Engineer: The target is a HIT family protein from Actinomycetes: MTQPCPFCEIVAGRAPATIVREWPEALAIVPLRPVVAGHVLVIPREHVTDFVADPVVSAHTMYCAAELAGDYLAGAMNLITSRGRAATQSVFHLHLHLVPRAEDDGLALPWYSGRRNKHERTAH

The starting design is a 94-residue minibinder: SLEEVERYVRKLERSRAQDVRNARERARAARDEEEKEQALDAIELILELARNRLRKLRRMVERAGVSEEILERVRKLEEKLERAKEAYRELEAR

This is the structural model for those sequences.
């Protein structure tokens, strides 16, 4: 291991972060490069690689994310986590993205271009 | 209970103040305008989420039918958060 985990460094207080909320077993922080206003990461304090590695930790982290999401005025959002480099995971410490969404905001998903169009609506 | 609600609200207020102070120090140490703007936007988010949680808490207290004293305390804390948010919006505009 040539580099320490950046989220472990934040949890330990050895690296700075903007903390939005704390729980005994998790933190909510603002990512260094937010994709939209209100973009937040919810991470467990325990180092687990992804949402499969320890389902109990994942469940607690999800609970914290849902509690925080309920404080947003806008109701539309995505909760996203990825496992593995092919799914674009680049930090191997579980993190859940809370991403507020708006129509035509330009943010894509695997099944959605980020633009409103009739083709995607008829696929429901 | 009243004591638990008051303790939670005071903890939230103190925690927000510390997070705001930390973000201000980060903005001062920022190497470019993008980092500085992100730090200020984070402060606004912290304050907005705190305000929304207090509003939800107030509604829960109202439905539970607890004393007017509790409702007044929550309302005053909401006012404090709004003043803090206004102050930061004015500072960000400079």
């Amino acid at each position: 291991m040539t580099q320490p985990c950046p989220f472990c460094e934040i949890v330990a207080g050895r690296a700075p972060a903007t903390i939005v909320r704390e729980w005994p077993e998790a933190l909510a922080i603002v990512p260094l490069r937010p994709v939209v206003a209100g973009h937040v990461l919810v991470i467990p304090r325990e180092h687990v690689t992804d949402f499969v590695a320890d389902p109990v930790v994942s469940a607690h982290t999800m609970y914290c994310a849902a509690e925080l999401a309920g404080d947003y005025l806008a109701g539309a959002m995505n909760l996203i986590t990825s496992r593995g480099r092919a799914a674009t995971q680049s930090v191997f410490h579980l993190h859940l993205h809370l991403v507020p969404r708006a129509e035509d905001d330009g943010l894509a998903l695997p099944w959605y271009s980020g633009r409103r169009n009739k083709h995607e609506r008829t696929a429901h | 209970s009243l004591e638990e609600v008051e303790r939670y609200v005071r903890k939230l207020e103190r925690s927000r103040a510390q997070d705001v102070r930390n973000a201000r120090e980060r903005a001062r140490a920022a190497r470019d305008e993008e980092e500085k703007e992100q730090a200020l936007d984070a402060i606004e988010l912290i304050l907005e989420l705190a305000r929304n949680r207090l509003r939800k808490l107030r509604r829960m207290v109202e439905r539970a039918g607890v004393s007017e004293e509790i409702l007044e305390r929550v309302r005053k804390l909401e006012e404090k958060l709004e003043r803090a948010k206004e102050a930061y919006r004015e500072l960000e505009a400079r």

All structures and changes in binding here are predicted, not measured.

Does D19Y together with R53F in the binder weaken binding?

Analyst: Yes, it is predicted to, so the starting design remains the incumbent. In that design, D19 on helix 1 grazes target I19, while R53 on helix 2 rests against target D71, close to the like charge of target R21. With both charged residues turned aromatic, the binder cannot be placed reliably, and neither mutation can be blamed alone.

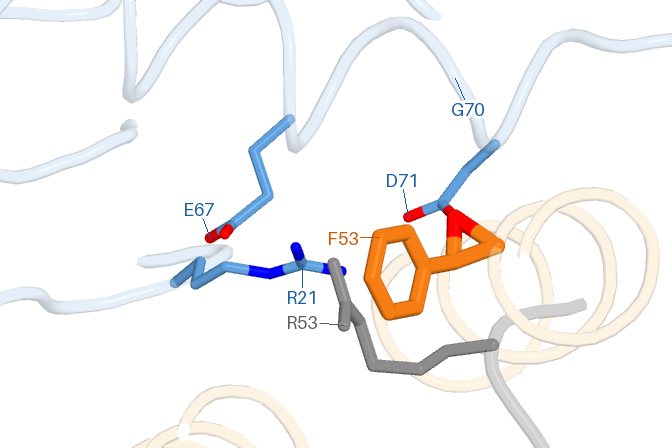
R53F near target R21, E67, G70 and D71, with the old side chain gray, the new one orange and target residues blue. Only one of the repeated predictions is pictured each time, with dashes for its possible hydrogen bonds; some don't hold up in repeat predictions, and the text doesn't count them.

Engineer: Briefly, what does L45F do to binding?

Analyst: It impairs predicted binding. Binder L45, on helix 2, lies against the target loop residues G38 and Y72. Phenylalanine is also hydrophobic, but its larger, rigid ring may fit that spot poorly. The variant has no dependable bound structure to confirm this.

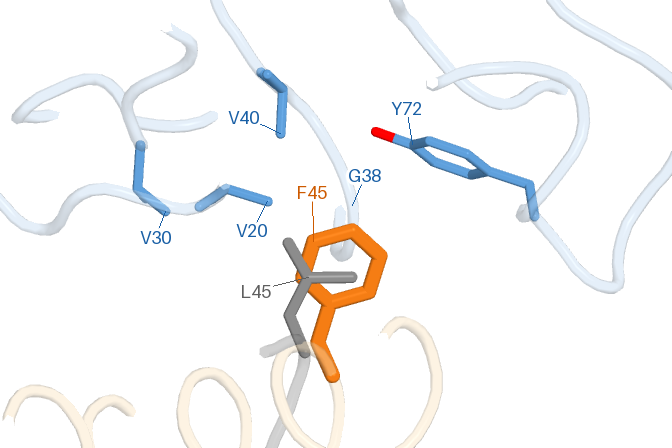
L45F among target V20, V30, G38, V40 and Y72.

Engineer: Is S15D with R16L harmful or helpful to the complex?

Analyst: Very helpful in the prediction, and this variant becomes the incumbent. Neither helix 1 position had a lasting target contact. Now D15 forms a salt bridge with target R21, while L16 still has no consistent partner. The binder shifts: its Q18 hydrogen-bonds to the backbone of target E22, and its K11 meets target E67, though near the positive R21. Binder I46 leaves target V20, and binder K56 loses its hydrogen bond to the backbone of target G70. The new charge pair is a plausible cause, but the two mutations are not separated.

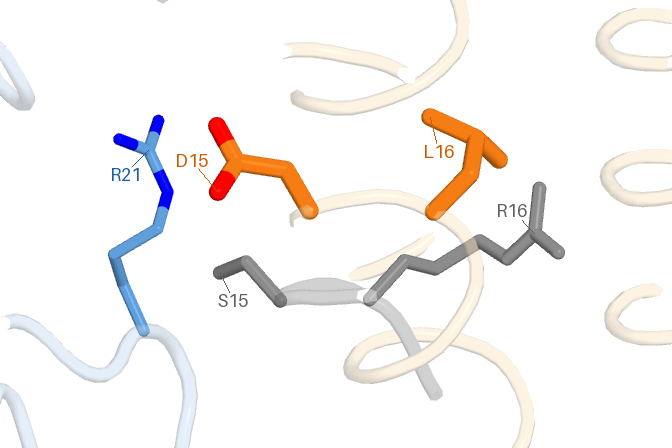
S15D and R16L with target R21, the old binder laid onto the new pose.

Engineer: Could N52V with R55K give the binder a tighter hold?

Analyst: No, a far looser hold is expected. On helix 2, N52 hydrogen-bonds to the backbone of target D71 and touches target L73, which binder R55 only brushes. Valine's side chain cannot make that bond, which may matter more than exchanging one positive residue for another. That remains an inference, since the mutations come together and the variant's placement is uncertain.

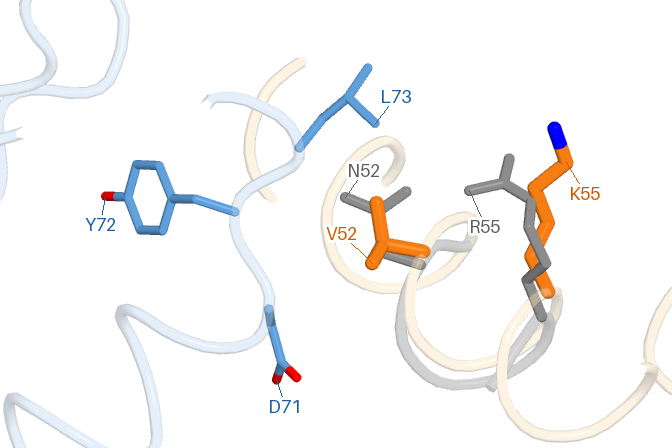
N52V and R55K beside target D71, Y72 and L73.

Engineer: Would the L49H variant be preferred over the incumbent?

Analyst: No, the incumbent is predicted to bind far better. L49, on helix 2, sits against target D71 and Y72. Histidine keeps both and reaches target L68, but the binder moves. Its I46 gains target V20, and its E48 bonds to the backbone of target L73, while its D15 loses the salt bridge to target R21 and its K11 leaves target E67. A polar ring here may unsettle the arrangement that helix 1 depends on.

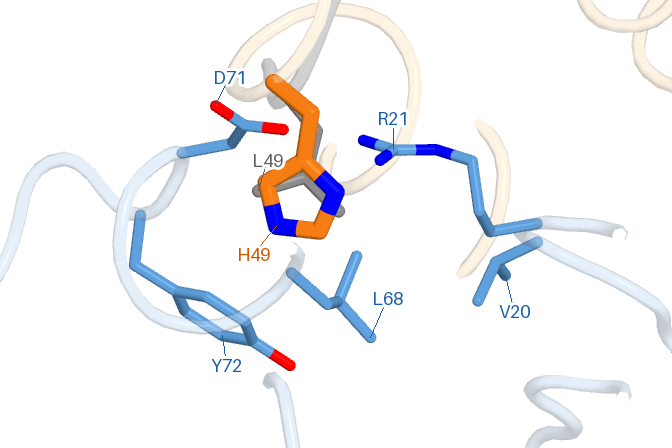
L49H with target V20, R21, L68, D71 and Y72.

Engineer: True or false: R26I would boost the binder's affinity.

Analyst: True, computed affinity goes up, and R26I is carried forward. On helix 1, R26 touched and hydrogen-bonded to target T18. Isoleucine gives up the bond but keeps the contact, and binder I46 returns to target V20. A compact hydrophobic side chain may suit this loop better than a long, flexible, charged one.

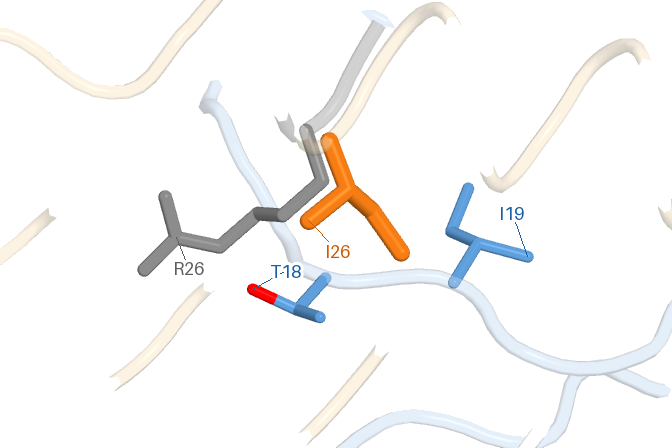
R26I beside target T18 and I19.

Engineer: Does K11R weaken binding?

Analyst: No, predicted binding looks about the same, so the incumbent keeps K11. Either side chain at this helix 1 position lies against target E67 and near the positive target R21. Arginine adds a salt bridge to target D71 without a clear benefit, perhaps because pairing the charges barely repays the cost of taking them out of water.

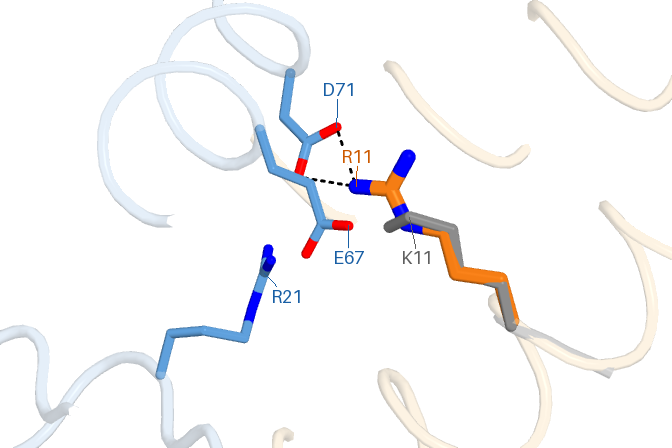
K11R with target R21, E67 and D71.

Engineer: In short, how does L45T affect binding?

Analyst: It impairs modelled binding. Where the binder's leucine fits against target G38 and Y72, threonine hardly reaches either. Being shorter and partly polar, it probably leaves that patch poorly covered.

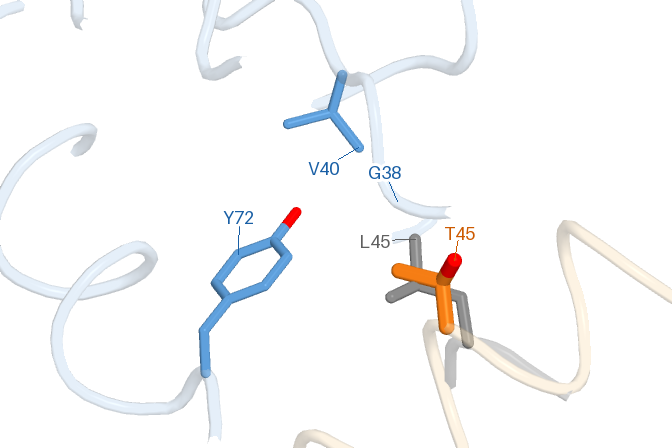
L45T facing target G38, V40 and Y72.

Engineer: Does N22D help or harm the complex?

Analyst: It is predicted to harm it. Binder N22, on helix 1, rests on target I19. Aspartate is nearly the same size, but loses that contact and puts a negative charge near target E22. Repulsion between the two acids is the likely explanation.

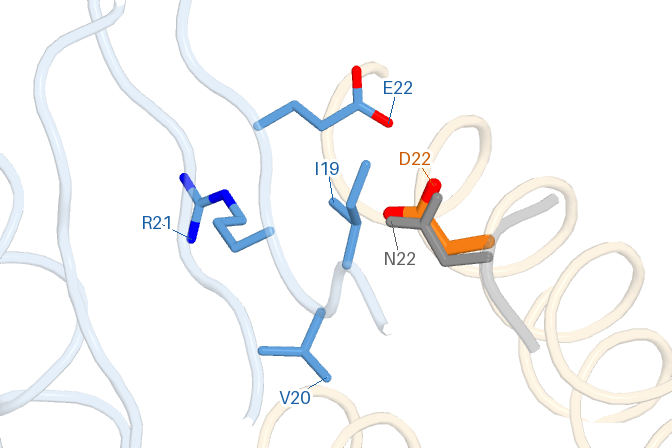
N22D alongside target I19, V20, R21 and E22.

Engineer: Could N52M with R53I tighten the hold on the target?

Analyst: No, the computed hold is much looser. In the incumbent, these helix 2 neighbours both engage target D71, N52 by a hydrogen bond to its backbone and R53 by a salt bridge to its side chain. The hydrophobic replacements can reproduce neither, and no reliable bound arrangement emerges. Losing those polar partners could explain it, though each mutation's share is unknown.

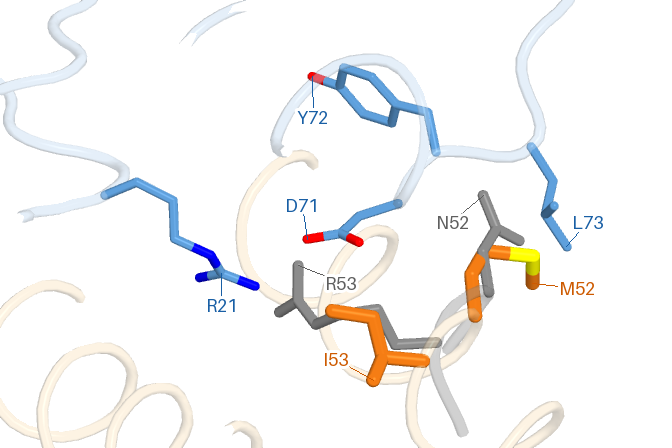
N52M and R53I with target R21, D71, Y72 and L73.

Engineer: Would the D19I variant engage the target better than the incumbent?

Analyst: No, the prediction favors the incumbent. Binder D19 only skims target V20, and isoleucine finds no lasting contact. Elsewhere on helix 1, K11 leaves target E67 and Q18 loses its bond to the backbone of target E22. The cost may therefore be indirect, arising from how the helix sits.

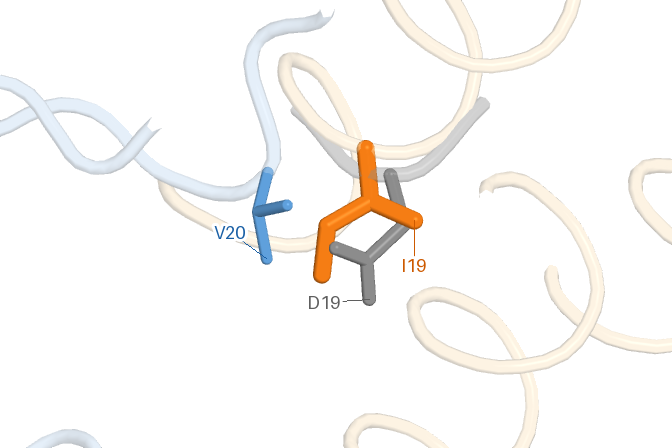
D19I near target V20.

Engineer: True or false: L45Q would raise affinity for the target.

Analyst: False; predicted affinity falls sharply. Glutamine still touches target G38 and even makes hydrogen bonds to its backbone and to target Y72, but leucine's packing against Y72 is gone. This spot appears to value a well-fitted nonpolar side chain above hydrogen bonds, which glutamine could also make with water.

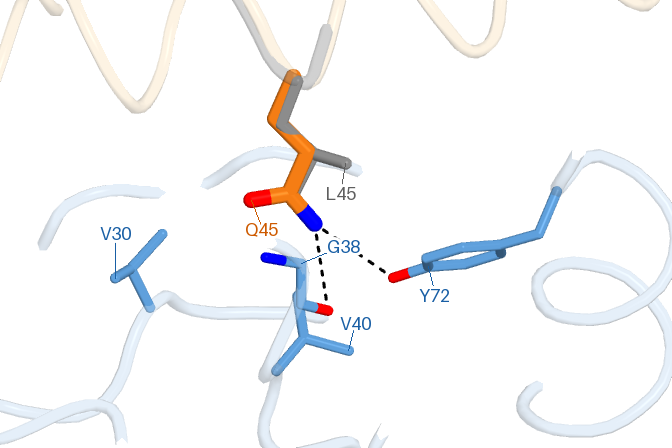
L45Q among target V30, G38, V40 and Y72.

Engineer: Does Q18A with L45A weaken binding?

Analyst: Yes, by a large predicted margin. Alanine removes both the binder amide that bonds to the backbone of target E22 and most of the leucine that covers target G38 and Y72. The variant cannot be positioned with confidence. Each helix plausibly loses an anchor, but the two losses cannot be weighed separately.

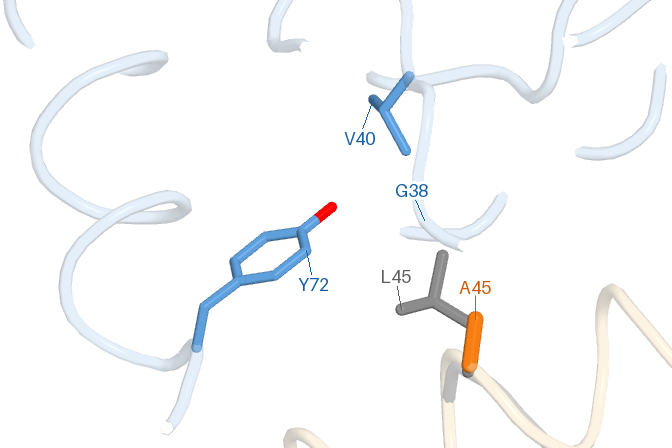
L45A with target G38, V40 and Y72, the variant laid onto the earlier design's pose.

Engineer: Briefly, what do L45I and R53H together do to binding?

Analyst: They greatly impair it in the prediction. Binder I45 touches target V20 and G38 but not Y72, and binder H53 replaces the salt bridge to target D71 with a hydrogen bond. New contacts from binder E48 to target L73 and binder L49 to target L68 do not compensate. Losing Y72 would fit the results for L45T and L45Q, although histidine may contribute too.

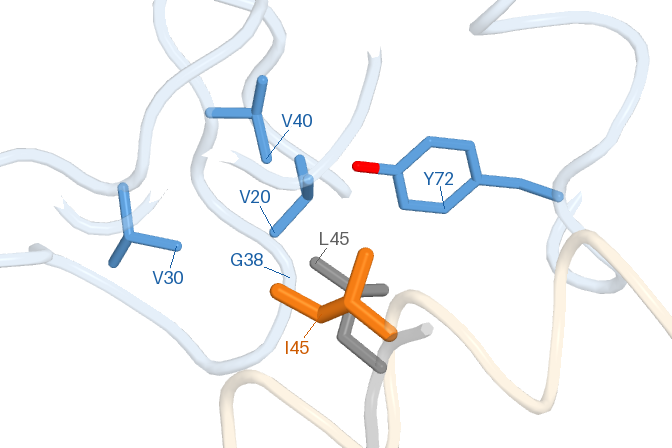
L45I among target V20, V30, G38, V40 and Y72.

Engineer: Is N52W harmful or helpful?

Analyst: Harmful, as modelled. Tryptophan spreads across target D71, Y72 and L73, but gives up asparagine's hydrogen bond to the D71 backbone. Binder D15 also ends up near the like charge of D71. Broader contact seems a poor substitute for that bond, consistent with the earlier variants that replace N52.

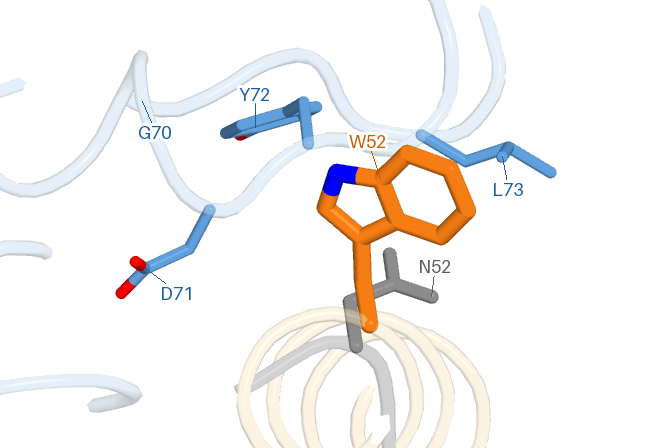
N52W beside target G70, D71, Y72 and L73.

Engineer: Could D19N give a tighter hold?

Analyst: No, the expected hold is looser. Asparagine grazes target V20 just as aspartate does. Binder L45 gains contact with V20, but binder K11 leaves target E67 and binder D15 loses its salt bridge to target R21. As with D19I, the losses appear elsewhere on helix 1, and the local contacts do not explain why.

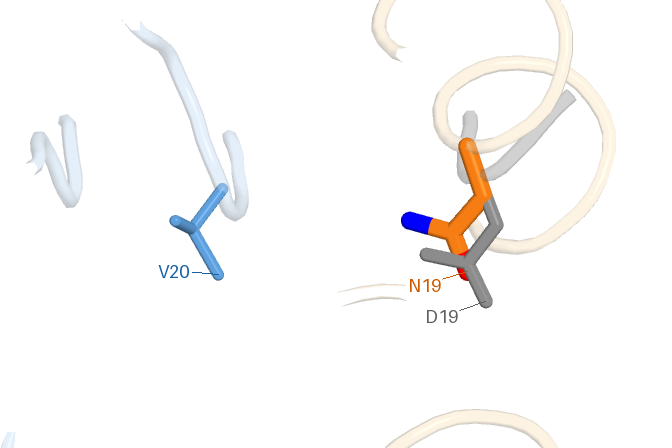
D19N near target V20.

Engineer: Would the R53Q variant be preferred over the incumbent?

Analyst: Yes, it is predicted to bind better and becomes the incumbent. Binder R53 formed a salt bridge with target D71, but sat near the positive target R21. Glutamine stays against D71 and hydrogen-bonds to it without that repulsion. Binder K11 now forms a salt bridge with D71, although binder D15 also comes near that acid. The gain may come from easing the crowding of positive charges while keeping a polar partner for D71. Histidine also made such a bond, but its effect was entangled with L45I.

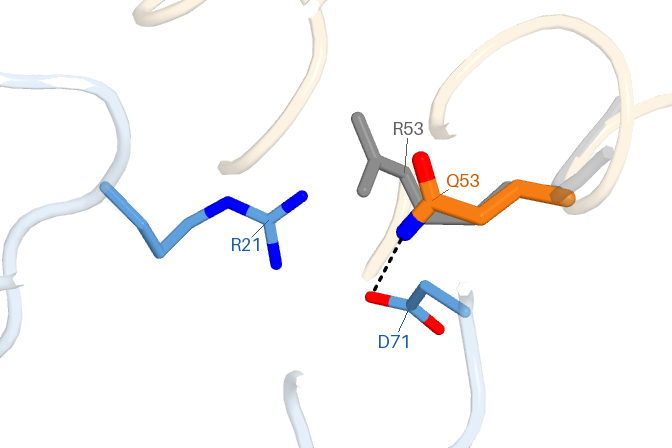
R53Q with target R21 and D71.

Engineer: Which design is best overall?

Analyst: The one carrying S15D, R16L, R26I and R53Q. It is predicted to bind far better than the start, with a confidently modelled interface.

Its sequence is: SLEEVERYVRKLERDLAQDVRNAREIARAARDEEEKEQALDAIELILELARNQLRKLRRMVERAGVSEEILERVRKLEEKLERAKEAYRELEAR

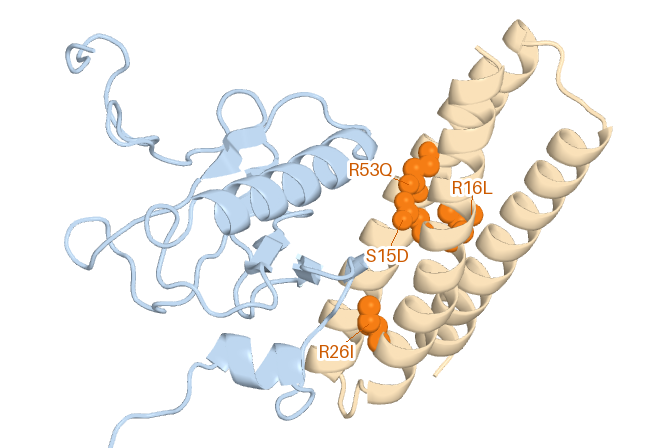
The whole final complex, with the target pale blue, the binder pale orange and side chains that differ from the start as orange spheres.

Engineer: What does this target want from a binder?

Analyst: On binder helix 2, the predictions favor leucine at 45 against target G38 and Y72, and leucine at 49 against target D71 and Y72, with binder I46 meeting target V20. Beside these they favor neutral amides: N52 to bond to the backbone of target D71 and Y72, and Q53 to bond to the D71 side chain.

On helix 1, they favor an acid at 15 facing target R21, seen only together with L16, and a hydrophobic isoleucine at 26 on target T18. Binder Q18 bonds to the backbone of target E22, and the neutral binder N22 rests on target I19. Lysine and arginine serve about equally at 11, beside target E67 and D71.

In the binder, the predictions argue against changing the size or polarity of L45, putting histidine at 49, trading the hydrogen bond at 52 for hydrophobic bulk, or placing an acid at 22 near target E22. They also favor leaving D19 alone, even though it scarcely meets the target.